User: A lone histidine sits in the site to be covered on phosphopantetheine adenylyltransferase from Bartonella bacilliformis.

Target: MTIAFYAGSFDPITNGHLDVLRGSLLLADKVVVAIGVQAQKQSLFSFEERVDLITQVGRDLLNVGPDRLQVISFNNLLIDTAREIGASFLVRGLRDGTDFDYEMQMAGMNGIMAPELQTVFLPASISGRVITSTLVHQIAAMGGDVTHFVPQNVAQALRLKFKF

Starting minibinder: LDGITAESFEAARAFFEAGDFSEEAVRELVRKLRALGASRDEILLLFRYYPSQFLDDDDRDELEAYAAEWDRAIDEVADLSQ

The two are predicted to dock like this:
Amino acid sequence: MTIAFYAGSFDPITNGHLDVLRGSLLLADKVVVAIGVQAQKQSLFSFEERVDLITQVGRDLLNVGPDRLQVISFNNLLIDTAREIGASFLVRGLRDGTDFDYEMQMAGMNGIMAPELQTVFLPASISGRVITSTLVHQIAAMGGDVTHFVPQNVAQALRLKFKF
Amino acid sequence: LDGITAESFEAARAFFEAGDFSEEAVRELVRKLRALGASRDEILLLFRYYPSQFLDDDDRDELEAYAAEWDRAIDEVADLSQ
């Protein structure tokens, strides 16, 4: 069984994340989405809310269940968690050349720490490249329309968080 | 990357796990890493690596904000130590 490990904050999952997740599901039998949790980091959505949103996206948009998509938390090095779950490779998304230089450096460090875990880079689509969680938070906080940037269930969850 | 040793990496790990990112705590880590033989560039790399473990490509603005603050403190301590 081939397991892809896709770590990030997913606060919330965006259409950019969806592009990478869809690509990961083509490359692996199972994708583990790993949500990094830190005691001092403030998030817009709770861990449970993020699990629910990602699980709904998997079911409704990607037609996958728990046998193909799992969501977990981690609060240590991603390579340690990836090893514990028996991941075959790490997945990172790319938006532009600046991301590539940075991500290659981080993949180099991960390669030193865990030589058995290769990193696979997947690009977001052109429309997904402009999307960041920060941008989504700013638009939603102003009562703006986020439906072009996030899955529909996420757009609805954002309306409830900001009461608009 | 001769200054990125098990000892220097563990020092960075302990710092980020403790979660105290005050200027005083940053300066103390930088002094410790310099004493362990890490160069300025190696220290900058260590301060990038740990946050990258929790943030993805959609979180780059957040990472950049943290990095700018820490890089300023690192430059001050590392330059003074040389």

Model: All structures and outcomes here are a model's predictions, plausible but never measured. Each step is compared with the incumbent, the best design so far, and every edit is to the binder.

User: How's predicted binding affected by E62M?

Model: It isn't, really. In helix 4, Glu62's salt bridge to target Lys41 becomes methionine packing, apparently an even trade. The start remains the incumbent.

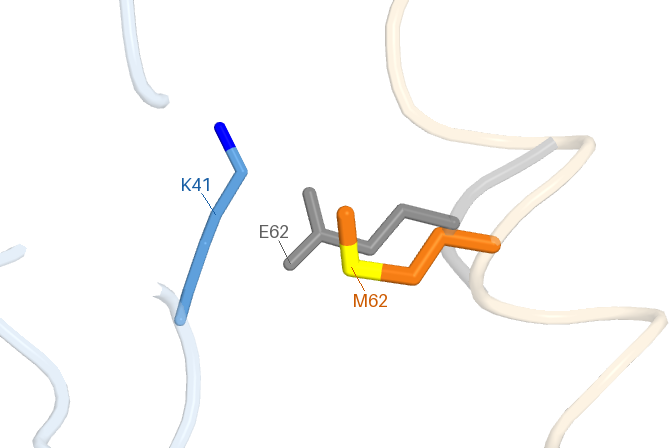
E62M beside target Lys41, with the old side chain gray, the new orange and the target blue. Only one of the repeated predictions is pictured each time, with dashes for its possible hydrogen bonds; the discussion ignores those that don't recur across predictions.

User: What is the expected affinity change for F9Y?

Model: None to speak of, so Phe9 stays. The helix 1 ring still meets target Met113, exchanging Met109 for Leu77.

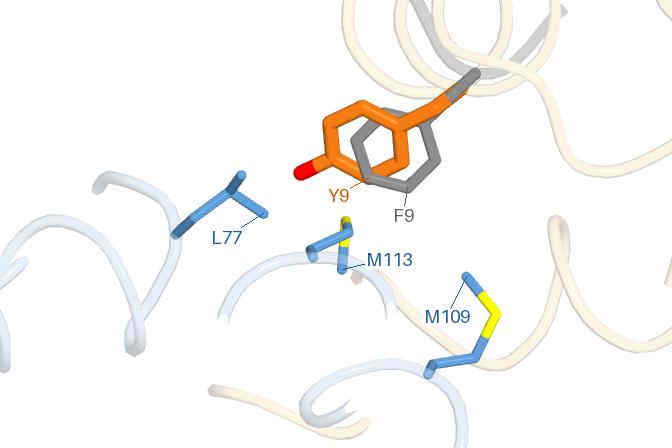
F9Y with target Leu77, Met109 and Met113.

User: For Y49R/D59L, which way does modelled binding move?

Model: Sharply downward. Tyr49 in helix 3 lay against target Met106 and Met109 and hydrogen-bonded to Asn110, while loop residue Asp59 bonded to target Ser9. The variant cannot be placed reliably. Charge among methionines may be costly, but either edit could be responsible.

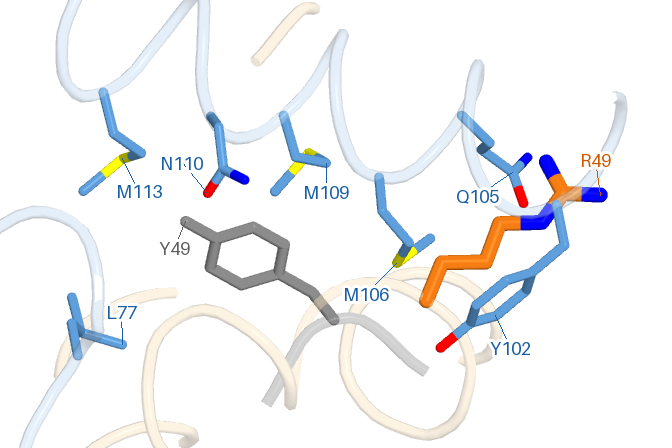
Y49R laid onto the earlier pose, with target Met106, Met109 and Asn110.

User: How does I4E/E62Q affect predicted binding?

Model: Hardly at all. Binder position 4 loses target Met109, and Gln62 only grazes target Lys41. A new salt bridge from binder Asp57 to target Arg95 may compensate. Neither edit is kept.

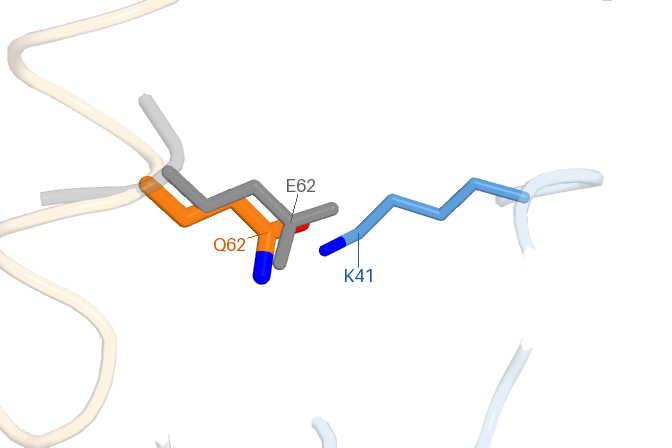
E62Q beside target Lys41.

User: What affinity change is expected for D57L?

Model: Essentially none, so Asp57 stays. Leucine removes a loop charge near target Asp99 and adds packing against Leu94 and Arg95, but binder helix 3 loses contacts with target Gln105 and Met106.

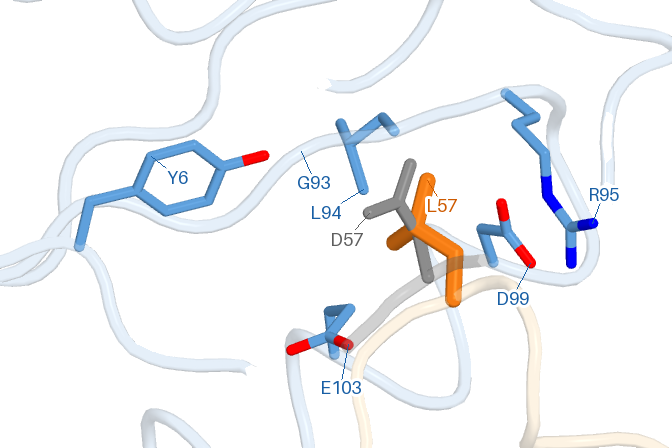
D57L with target Gly93, Leu94, Arg95 and Asp99.

User: Which direction does computed binding take with F9I?

Model: Upward, and F9I joins the incumbent. Ile9 retains target Met109 and Met113 and adds Ile112. A branched aliphatic side chain seems to fit this hydrophobic helix face better than a flat ring.

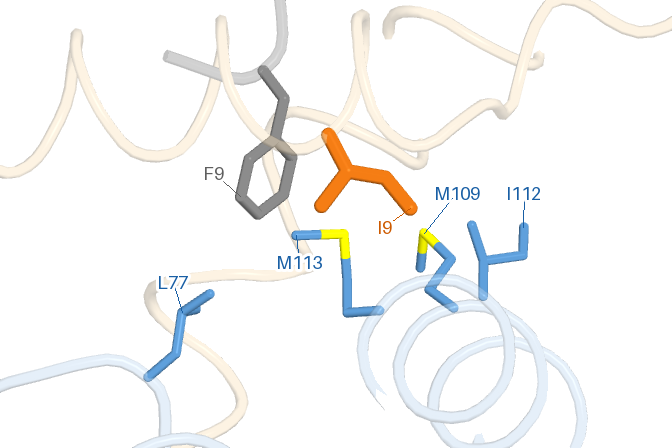
F9I with target Met109, Ile112 and Met113.

User: How's predicted binding affected by L55D/D56N?

Model: Negatively. Binder position 55 trades a backbone hydrogen bond with target Arg92 for a salt bridge to Lys41. Its loop neighbour Asp56 hydrogen-bonded to target Ser9, Phe10, His17 and Ser133, whereas asparagine only brushes the pocket. Losing that network is a plausible cause, though the edits aren't separated.

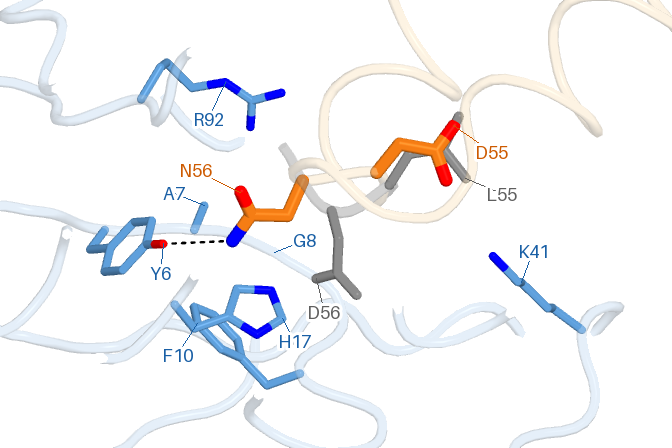
L55D/D56N with target Phe10, His17, Lys41 and Arg92.

User: What is the expected affinity change for D56Y?

Model: A decrease. Tyrosine gives up the aspartate's hydrogen bonds to lean on target Ala7, Leu78 and Arg92, and the binder shifts. The ring is probably too bulky for the original polar niche.

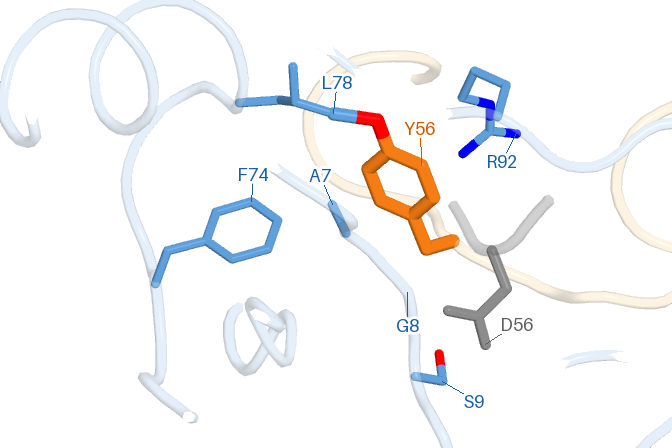
D56Y with target Ala7, Leu78 and Arg92, the old binder laid onto the new pose.

User: For I9V/Y49V, which way does modelled binding go?

Model: Steeply downward. Binder Val9 reaches only target Met113. Binder Val49 touches target Met106 and Met109 but loses Leu77 and the Asn110 hydrogen bond. Both side chains shrink, and either may leave the patch underfilled.

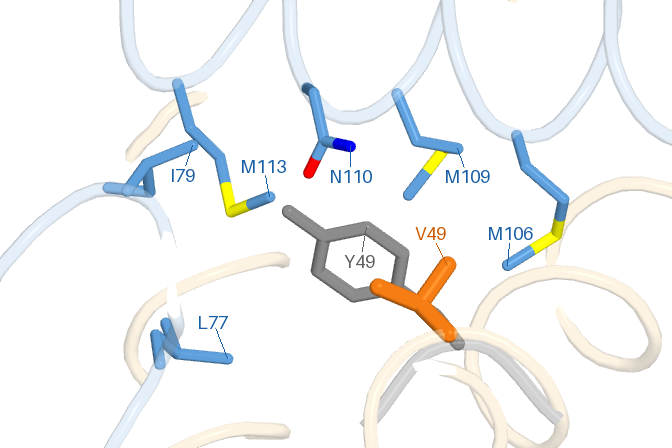
Y49V with target Leu77, Met106, Met109 and Asn110.

User: How does Y49F/D56S affect predicted binding?

Model: Negatively. Phenylalanine preserves the tyrosine's packing but lacks the hydroxyl that bonded to target Asn110. Serine keeps hydrogen bonds to target Ser9 and Phe10 but drops those to His17 and Ser133. Either polar loss could matter.

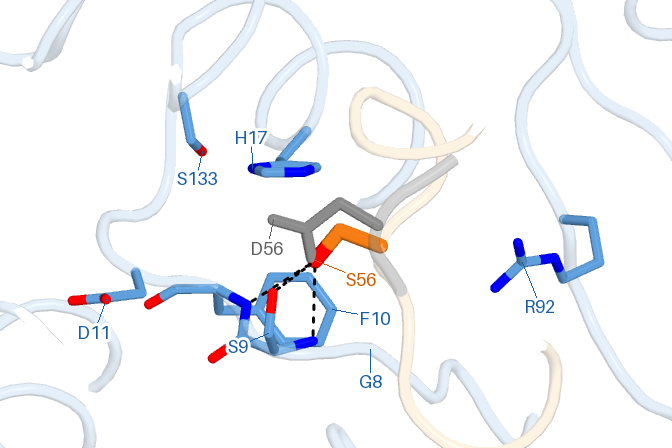
D56S with target Ser9, Phe10, His17 and Ser133.

User: What affinity change is expected for I9K?

Model: A decrease. Lysine finds no lasting contact where isoleucine met target Met109, Ile112 and Met113, presumably because that greasy surface offers its charge no partner.

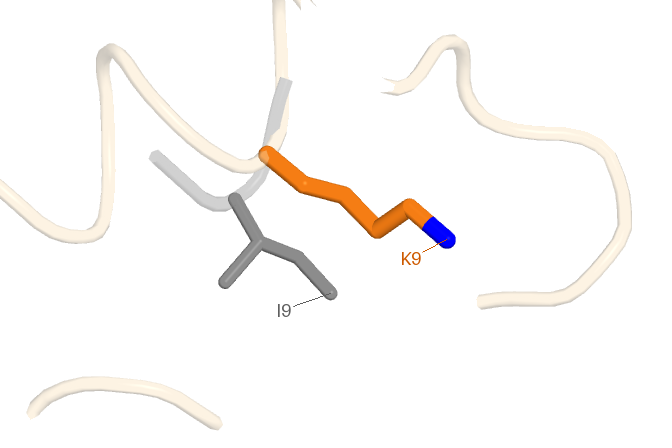
I9K, with the old binder laid onto the new pose.

User: Which direction does computed binding take with D56T?

Model: Downward. Threonine rests against target Gly8 and Ser9 without the aspartate's hydrogen bonds. The binder shifts, and its Ile9 loses target Met109 and Ile112, suggesting that this loop helps position distant contacts.

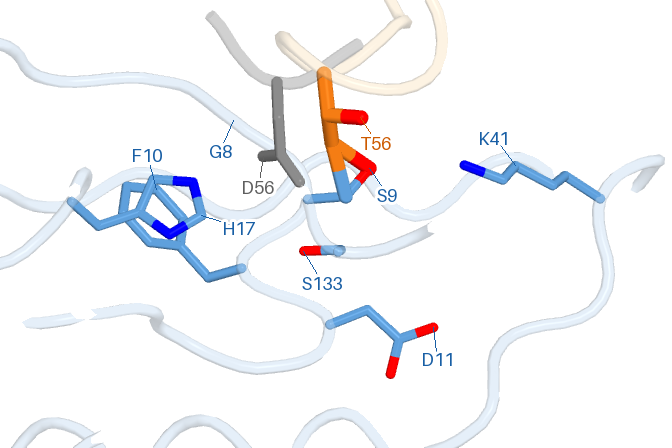
D56T with target Gly8, Ser9 and His17.

User: How's predicted binding affected by R13W/L46G?

Model: Negatively. In helix 1, tryptophan spreads over target Asn75, Asn76 and Leu77, giving up arginine's salt bridge to Asp80. Binder Leu46 only skimmed target Met109, but glycine there may destabilize helix 3. The blame can't be divided.

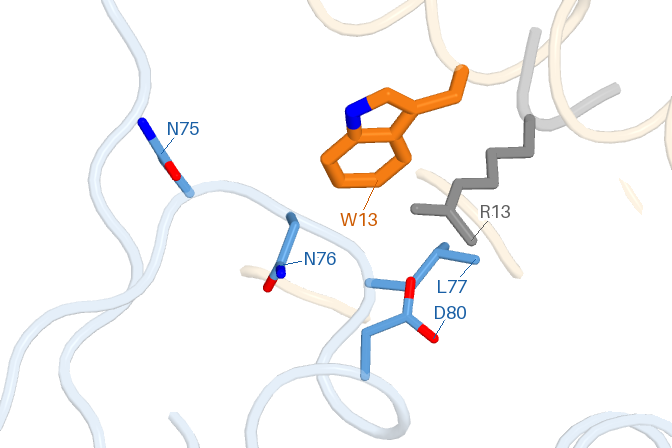
R13W with target Asn75, Asn76, Leu77 and Asp80.

User: What is the expected affinity change for R13V?

Model: A large increase, and R13V joins the incumbent. Valine keeps target Leu77 while losing the Asp80 salt bridge, and binder Tyr50 gains target Asn76. A compact hydrophobic group may sit more comfortably here, though the contacts hardly explain so large a gain.

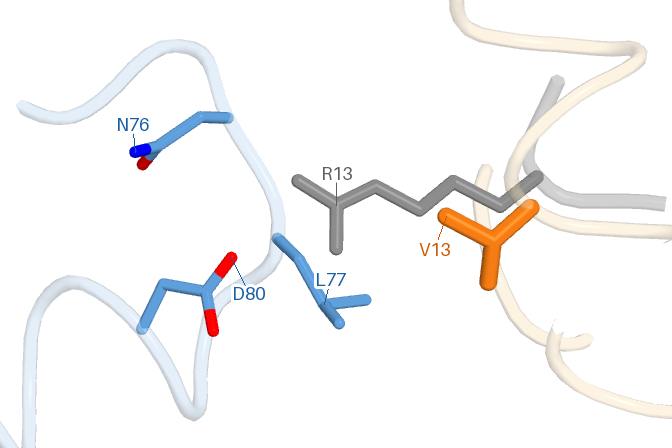
R13V with target Asn76, Leu77 and Asp80.

User: For D57A, which way does modelled binding move?

Model: Neither way, so the incumbent stands. Alanine removes the like charge near target Asp99 and touches Arg95, but binder Asp56 loses its hydrogen bonds to target Ser9, perhaps cancelling the benefit.

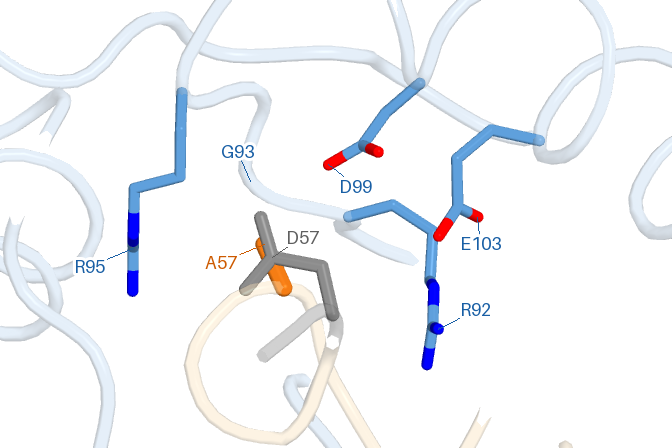
D57A with target Arg95 and Asp99.

User: How does F54R/D56G affect predicted binding?

Model: Very little, and neither edit is kept. Phe54 in helix 3 lay against target Gly36, Gln38, Phe74 and Asn75; arginine hydrogen-bonds to Gln38 and the Asn75 backbone. Glycine forfeits the aspartate's network. The binder settles differently, so new contacts may offset that loss.

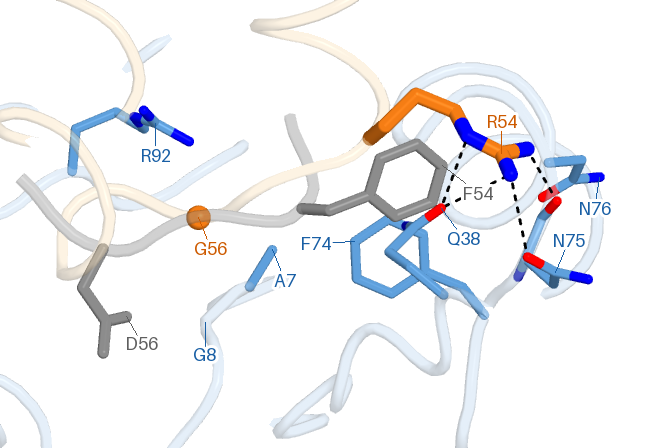
F54R/D56G with target Gly8, Gln38, Phe74 and Asn75.

User: What affinity change is expected for R48L/D57A?

Model: An increase, and both edits are kept. Binder Ala57 contacts target Arg95, also through a backbone hydrogen bond, and binder Asp61 gains target Thr134. Since D57A alone made no difference, R48L appears to contribute, by itself or in combination. Its contacts don't show how: in helix 3, leucine merely grazes target Tyr102 and Met106, as arginine did.

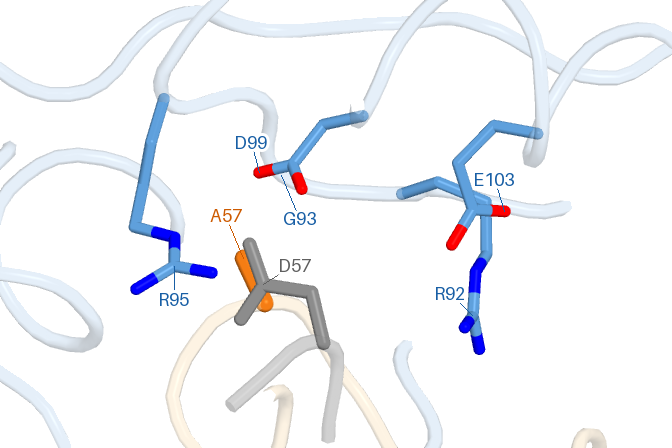
D57A with target Arg92, Gly93, Arg95 and Asp99.

User: Which design comes out best, and what does this target want?

Model: The best carries F9I/R13V/R48L/D57A and is predicted to bind far better than the start: LDGITAESIEAAVAFFEAGDFSEEAVRELVRKLRALGASRDEILLLFLYYPSQFLDADDRDELEAYAAEWDRAIDEVADLSQ

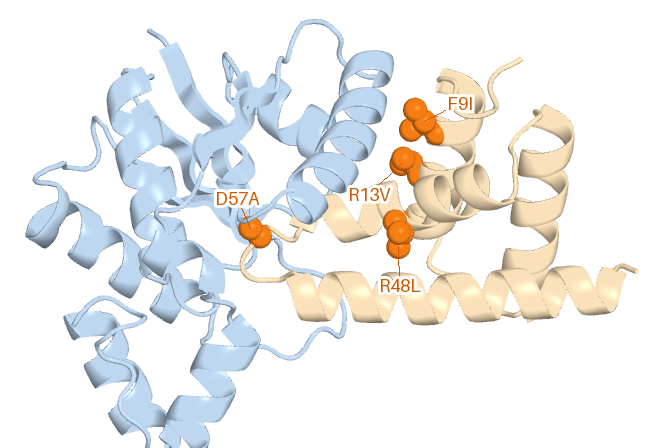
The final complex, target pale blue and binder pale orange, with side chains that differ from the start as orange spheres.

The predictions favor branched hydrophobic residues on binder helix 1: isoleucine at 9 against target Met109, Ile112 and Met113, and valine at 13 against target Leu77. They favor keeping binder Tyr49, which combines packing with a hydrogen bond to target Asn110, although it is only ever replaced alongside another edit.

In the binder's loop, they favor aspartate at 56, facing target His17. Leucine at 48 with alanine at 57 helps as a pair, while position 62 tolerates losing its charge.

They disfavor lysine at 9, shrinking 9 and 49 together, and tyrosine or threonine at 56. Replacing Asp56 breaks even only with glycine alongside F54R, in a shifted pose.